# Varying a nanobody against a bacterial nucleotidyl transferase domain protein

The target was a bacterial polymerase nucleotidyl transferase domain-containing protein.

Target sequence: MVNFADIQKVARRLGDAAQAESVILFGSYARGNSTQNSDVDFLVIAPSKLPRFKRSRELYQLFKPYFFGMDILVYTPEEVKQDSSNPLSFVASIIKEGKVVYAQGI

Starting nanobody, numbered sequentially along the chain: QLQLVESGGGLVQAGGSMRLSCAASGSSSNNIGGWHRQAPGKQRELVAAIFNGGTRYDDSVKGRFTISRDNTKNTVYLQMNSLKVEDTAVYYCARVTYEGGILERYWGQGTQVTVSS

The two are predicted to dock like this:
Amino acid sequence: MVNFADIQKVARRLGDAAQAESVILFGSYARGNSTQNSDVDFLVIAPSKLPRFKRSRELYQLFKPYFFGMDILVYTPEEVKQDSSNPLSFVASIIKEGKVVYAQGI
Amino acid sequence: QLQLVESGGGLVQAGGSMRLSCAASGSSSNNIGGWHRQAPGKQRELVAAIFNGGTRYDDSVKGRFTISRDNTKNTVYLQMNSLKVEDTAVYYCARVTYEGGILERYWGQGTQVTVSS
Repeated sequence: MVNFADIQKVARRLGDAAQAESVILFGSYARGNSTQNSDVDFLVIAPSKLPRFKRSRELYQLFKPYFFGMDILVYTPEEVKQDSSNPLSFVASIIKEGKVVYAQGI
Repeated sequence: QLQLVESGGGLVQAGGSMRLSCAASGSSSNNIGGWHRQAPGKQRELVAAIFNGGTRYDDSVKGRFTISRDNTKNTVYLQMNSLKVEDTAVYYCARVTYEGGILERYWGQGTQVTVSS
């Protein structure tokens, strides 16, 4: 099981590397029902000029080789604001149920 | 919309203890909190932060300061022990939350902490 101290270290590296507004832990680790085979799910909210499907590639490379599996999603602040207008959206559920593990300026 | 009420500052002798409180009025499901300080002529710097499920401290206060939260009172506390003259500063509570997909940041008015030798 991945401990929270390691999750926080990864979140800080992600946030710094992406110049992120925030990083949110979601999925089984955020719900507290993770198993040994669970990946750690991160939503990185950061500015980007890249298409969404390309944004996480360089972030994964920061952690090679890495001690645990992780899923990294990158949304811009504008995309999060737009998607959150629909409370049933994927992003809205992450904001509601996830755990903020990094925020710029804090 | 949050309003922050800070309390607990003042004058204390070196080696002493003090607790700062930051109560928020209003409600949010994803609060995180922190304390910053600003000494005369210096920039505001992070002292301690509390996230959902974890804490972070500046190296200069590790082992001496403890940040904690009471969710029932929507209050964040900073317990400061073994105070040093260099801890003298105005201390600002900060809270950060998502509202409608927007990250909102709120600051307290500042609380003077003075540590005398």

All structures and binding outcomes here were predicted, not measured.

## Step 1: R56N

Swapping in R56N produced a far weaker predicted binder. In the binder's CDR2, R56 sat near target R12, another positive charge. Asparagine removed that potential repulsion, yet the variant could not be placed reliably on the target. The starting contacts did not explain the loss.

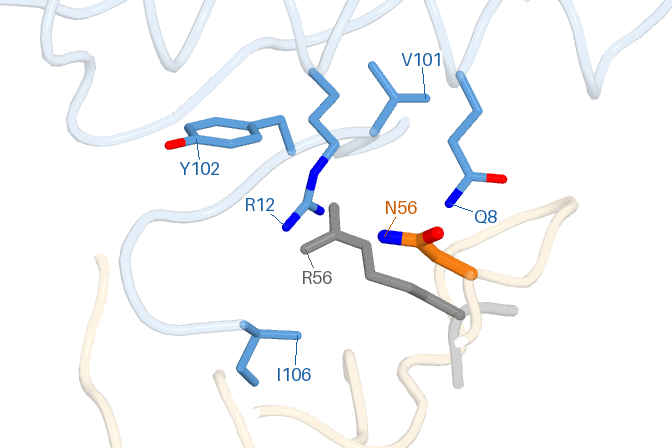
R56N beside target Q8, R12, V101, Y102 and I106, with the old side chain gray, the new one orange and target residues blue. These views use one predicted model apiece and draw its polar contacts as dashes; the text follows the consensus of the predictions, so the two can differ.

## Step 2: G100A

The binder was altered by G100A, and its modelled grip stayed about the same. This CDR3 glycine grazed target K81 and S84, while alanine grazed only S84. The extra methyl group apparently found little to do, and glycine stayed.

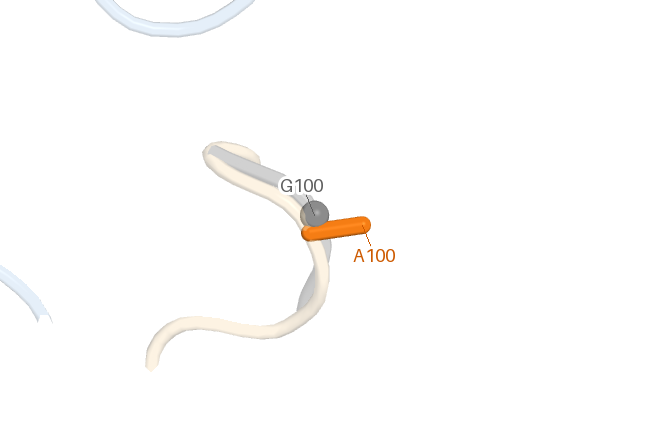
G100A, with no target residue near enough to be drawn.

## Step 3: I32D

Under the I32D variant, predicted interaction with the target was strongly disfavoured. I32 in CDR1 had rested against target V100 and I106, and aspartate left no convincing complex. Burying a charge against two hydrophobic side chains was probably too costly.

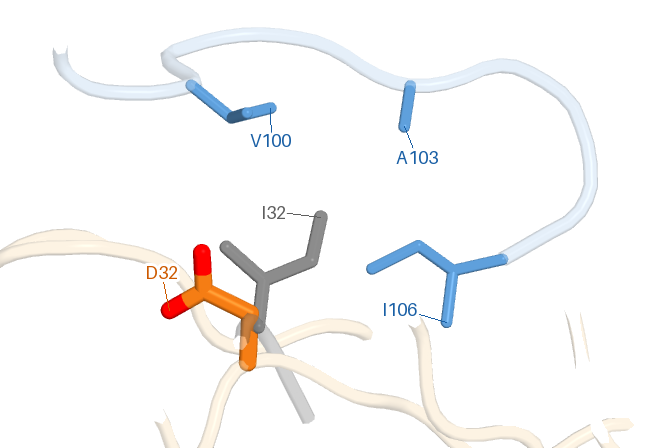
I32D with target V100, A103 and I106.

## Step 4: L103F

With L103F swapped in, the binder ended up weaker in the prediction. The CDR3 leucine had leaned on target E21, whereas phenylalanine left the binding arrangement uncertain. Both are hydrophobic, so the ring's size or shape may have been the problem.

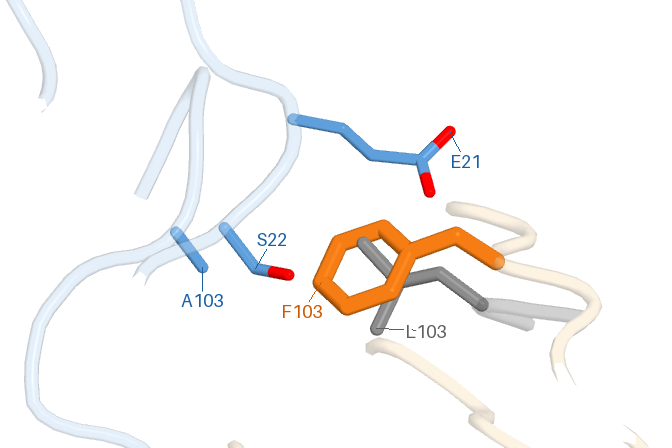
L103F near target E21, S22 and A103.

## Step 5: N30V

The replacement N30V loosened the binder's predicted grip. N30 in CDR1 only brushed target I95 and G98, but with valine no dependable pose emerged. Such light contacts offered little explanation, though a branched, nonpolar residue might have suited the loop poorly.

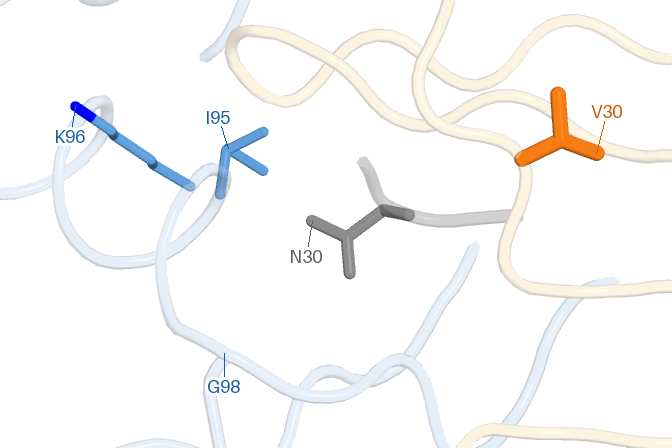
N30V laid onto the earlier design's pose, with target I95, K96 and G98.

## Step 6: G53I

Under G53I, the computed interaction was favoured, and this variant became the running best. The CDR2 glycine had hardly reached target F4. Isoleucine packed against F4 and K99, and its backbone hydrogen-bonded to that of target V100.

Covering an aromatic ring and lysine's hydrocarbon stem plausibly drove the gain. It came even though binder Y98 lost its hydrogen bonds to target E21 and S22.

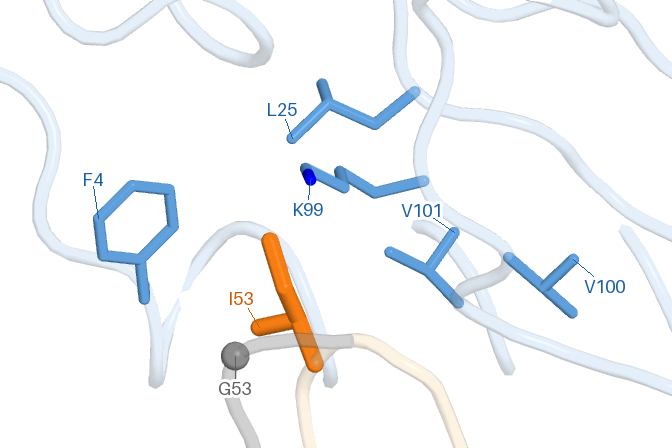
G53I among target F4, L25, K99, V100 and V101.

## Step 7: G54D

Swapping in G54D gave a weaker predicted binder than the running best. Aspartate pressed against target Q8, which the CDR2 glycine had only skimmed, but binder N52 and I53 both lost their backbone hydrogen bonds to target V100. Glycine permits unusual backbone angles, which this turn may have needed.

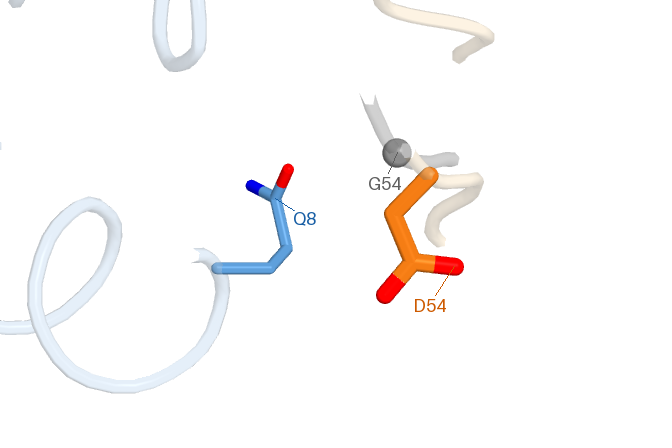
G54D beside target Q8.

## Step 8: G54Q

The binder was altered by G54Q, and its modelled grip loosened sharply. Glycine's faint contact with target Q8 gave way to a complex with no trustworthy pose. Since glutamine is neutral, the trouble at this position seemed to involve space or backbone shape more than charge.

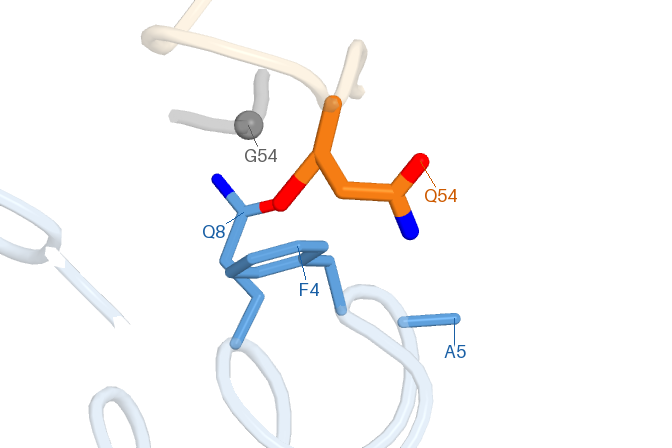
G54Q with target F4, A5 and Q8.

## Step 9: G33A

With G33A, predicted binding was heavily disfavoured. Glycine and alanine at this CDR1 position both scarcely met target I106. Elsewhere, despite some new packing, binder F51 lost contact with target A103, and binder N52 lost its hydrogen bonds to target V100. Even one methyl group may have displaced the neighbouring CDR2.

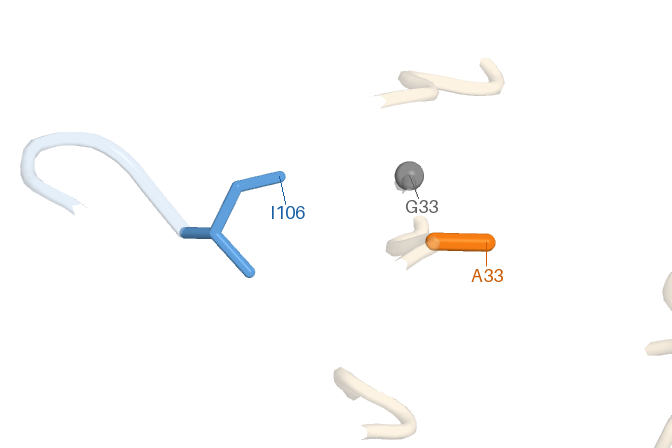
G33A next to target I106.

## Step 10: R56T

Putting in R56T left a weaker computed binder. In the running best, arginine packed against target R12 despite their like charges. Threonine lay against target Q8 instead, and binder N52 lost its packing on target K99 and its backbone pairing with V100. Arginine's reach apparently outweighed any repulsion.

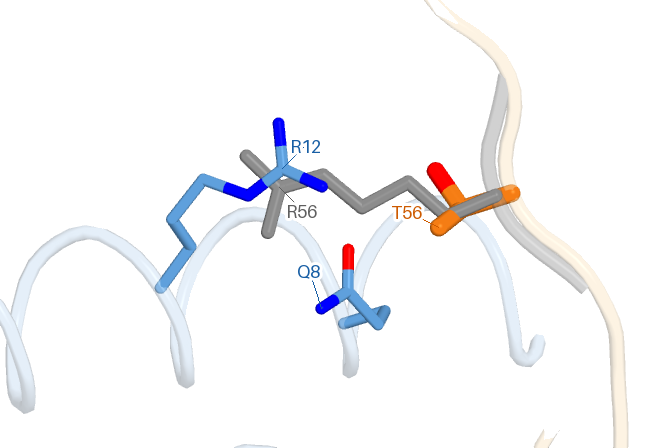
R56T with target Q8 and R12, the old binder laid onto the new pose.

## Step 11: N52P

Altering the binder by N52P loosened its expected grip. The CDR2 asparagine had contacted target K99 and V100 and hydrogen-bonded to the V100 backbone. Proline, which cannot donate hydrogen bonds, kept only the K99 contact. Binder I53 also lost its backbone bond to V100, and gains elsewhere evidently did not compensate.

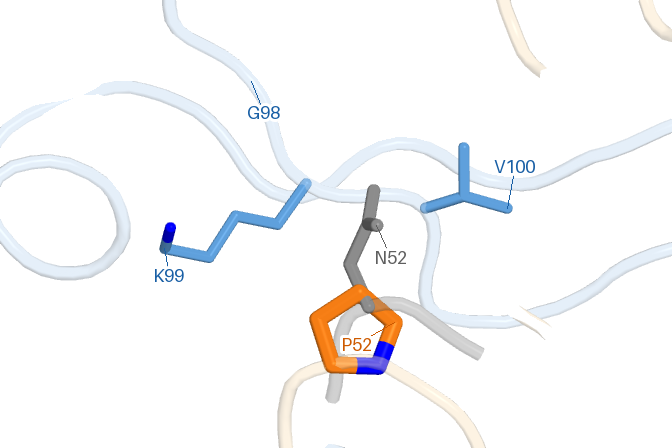
N52P alongside target G98, K99 and V100.

## Step 12: I102T

Under the I102T variant, predicted interaction was strongly favoured, and the replacement joined G53I in the running best. The CDR3 isoleucine had packed against target K81, which threonine only grazed.

Meanwhile, binder Y98 regained its hydrogen bonds to target E21 and S22 and traded contact with target I24 for I45. A smaller, more polar residue at 102 may have let the loop seat that tyrosine better.

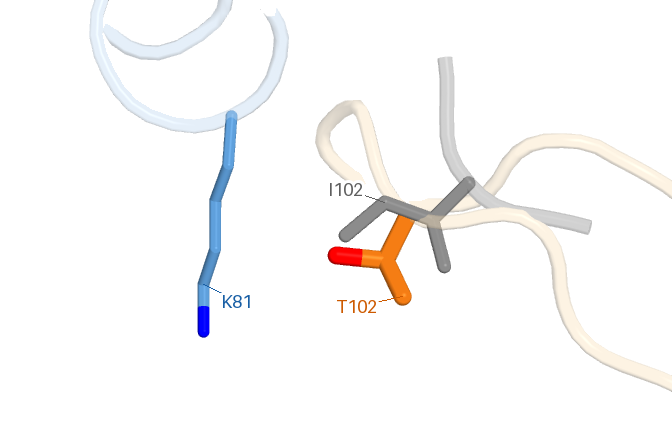
I102T beside target K81.

## Step 13: Y98F

Swapping in Y98F made for a weaker modelled binder. Phenylalanine still found hydrophobic partners in target I24, I95 and V100, but lacked the hydroxyl through which this CDR3 tyrosine bonded to target E21 and S22. Those polar contacts probably mattered alongside the ring's packing.

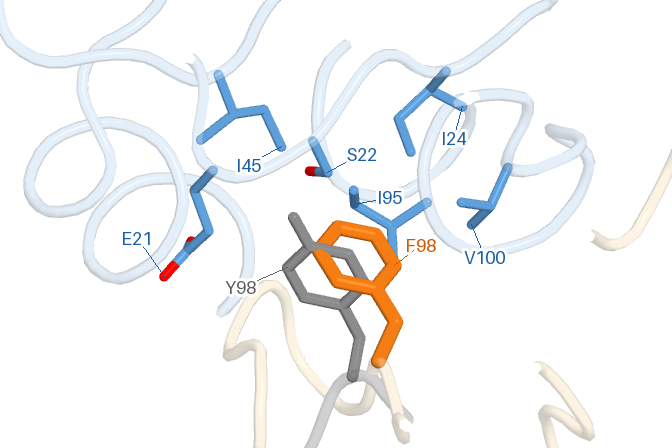
Y98F among target E21, S22, I24, I45, I95 and V100.

## Step 14: N52P

The binder, now carrying I102T, was again altered by N52P. Its predicted grip tightened, and proline entered the running best. As before, proline kept target K99 and gave up V100. This time, binder N30 and R56 gained hydrogen bonds to the backbones of target G98 and I106 respectively, and binder I53 reached target I7, although binder H36, A49 and F51 each lost a contact.

Proline restricts the backbone, and the resulting loop shape perhaps fitted only once CDR3 had changed.

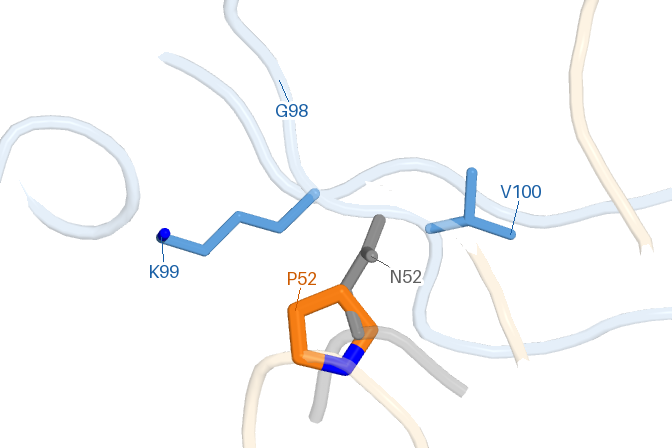
N52P with target G98, K99 and V100.

## Step 15: L103N

Under L103N, the computed interaction was greatly disfavoured. Leucine's packing against target E21 became a hydrogen bond to that residue's backbone, while binder Y98 lost its bonds to target E21 and S22. Taken with L103F, this suggested that leucine's particular nonpolar shape supported the tyrosine site.

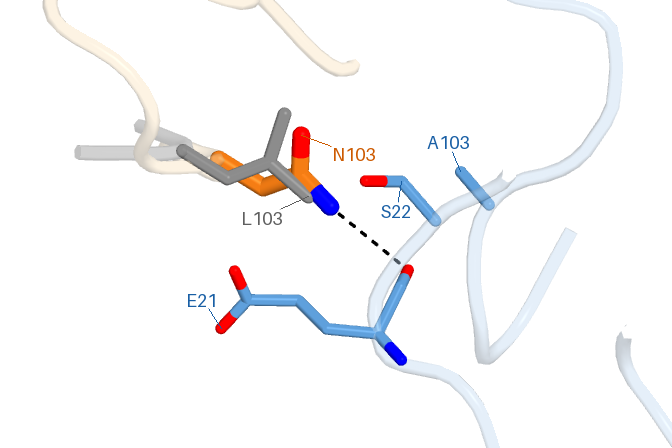
L103N near target E21, S22 and A103.

## Step 16: Y98R

With Y98R swapped in, the binder was predicted to be far weaker. Arginine formed a salt bridge with target E21, bonded to S22 and still touched I95, but lost tyrosine's packing on target S22, I24, I45 and V100. A charge pair was apparently a poor trade for a ring in this largely hydrophobic site.

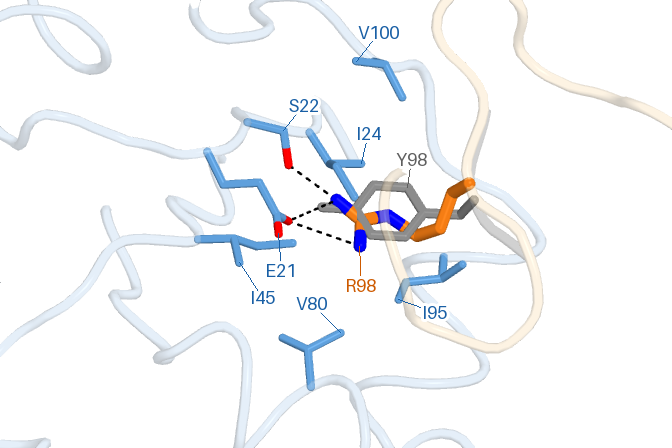
Y98R among target E21, S22, I24, I45, V80, I95 and V100.

## Step 17: R56N

Altering the running best by R56N loosened its modelled grip. Arginine now lay against target R12 and I106 and hydrogen-bonded to the I106 backbone. Asparagine managed only a glancing contact with R12, again suggesting that length mattered here.

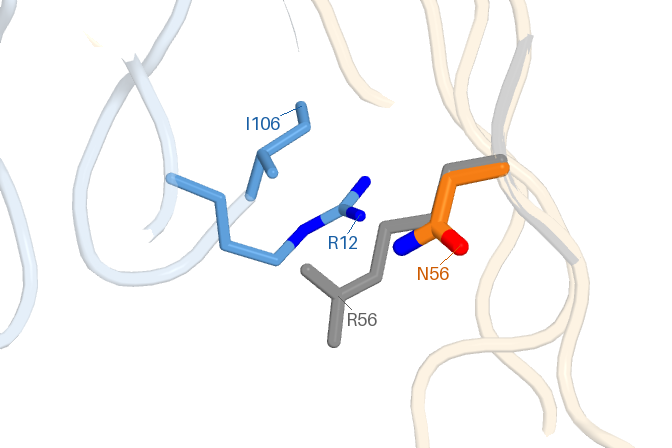
R56N with target R12 and I106.

## Step 18: N30Q

Under the N30Q variant, predicted interaction was disfavoured. Asparagine had hydrogen-bonded to the backbone of target G98, which glutamine merely brushed. The extra methylene probably misplaced the amide, and a new bond from binder H36 to the backbone of target G105 did not make up for it.

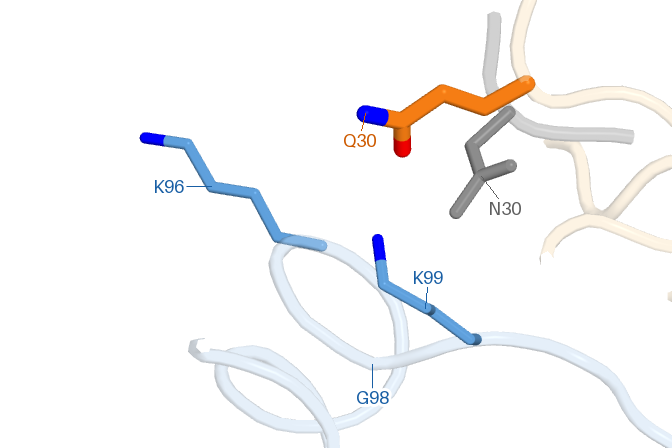
N30Q near target K96, G98 and K99.

## The overall best design

The best design carried N52P/G53I/I102T and was predicted to bind far better than the start.

Final sequence: QLQLVESGGGLVQAGGSMRLSCAASGSSSNNIGGWHRQAPGKQRELVAAIFPIGTRYDDSVKGRFTISRDNTKNTVYLQMNSLKVEDTAVYYCARVTYEGGTLERYWGQGTQVTVSS

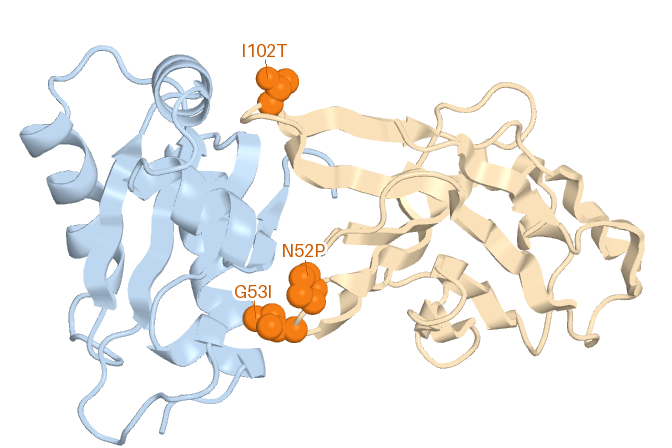
The whole final complex, with the target pale blue, the binder pale orange and side chains that differ from the start as orange spheres.

## What this target wants

The predictions favoured hydrophobic coverage of two patches. Binder I32, L46, F51 and V96 gathered around the target's terminal I106, while isoleucine at binder position 53 covered target F4, I7, Q8 and V101. A third site preferred tyrosine at binder position 98, its ring against target I24, I45, I95 and V100 and its hydroxyl bonded to E21 and S22.

Around these anchors, the models favoured a binder with leucine at 103, threonine at 102, asparagine at 30 and a long arginine at 56, despite nearby target R12. Proline at 52 helped only with threonine at 102 in place.

They argued against putting a negative charge at binder position 32, adding side chains to its G33 or G54, shortening its R56, or giving up either the ring or the hydroxyl of its Y98.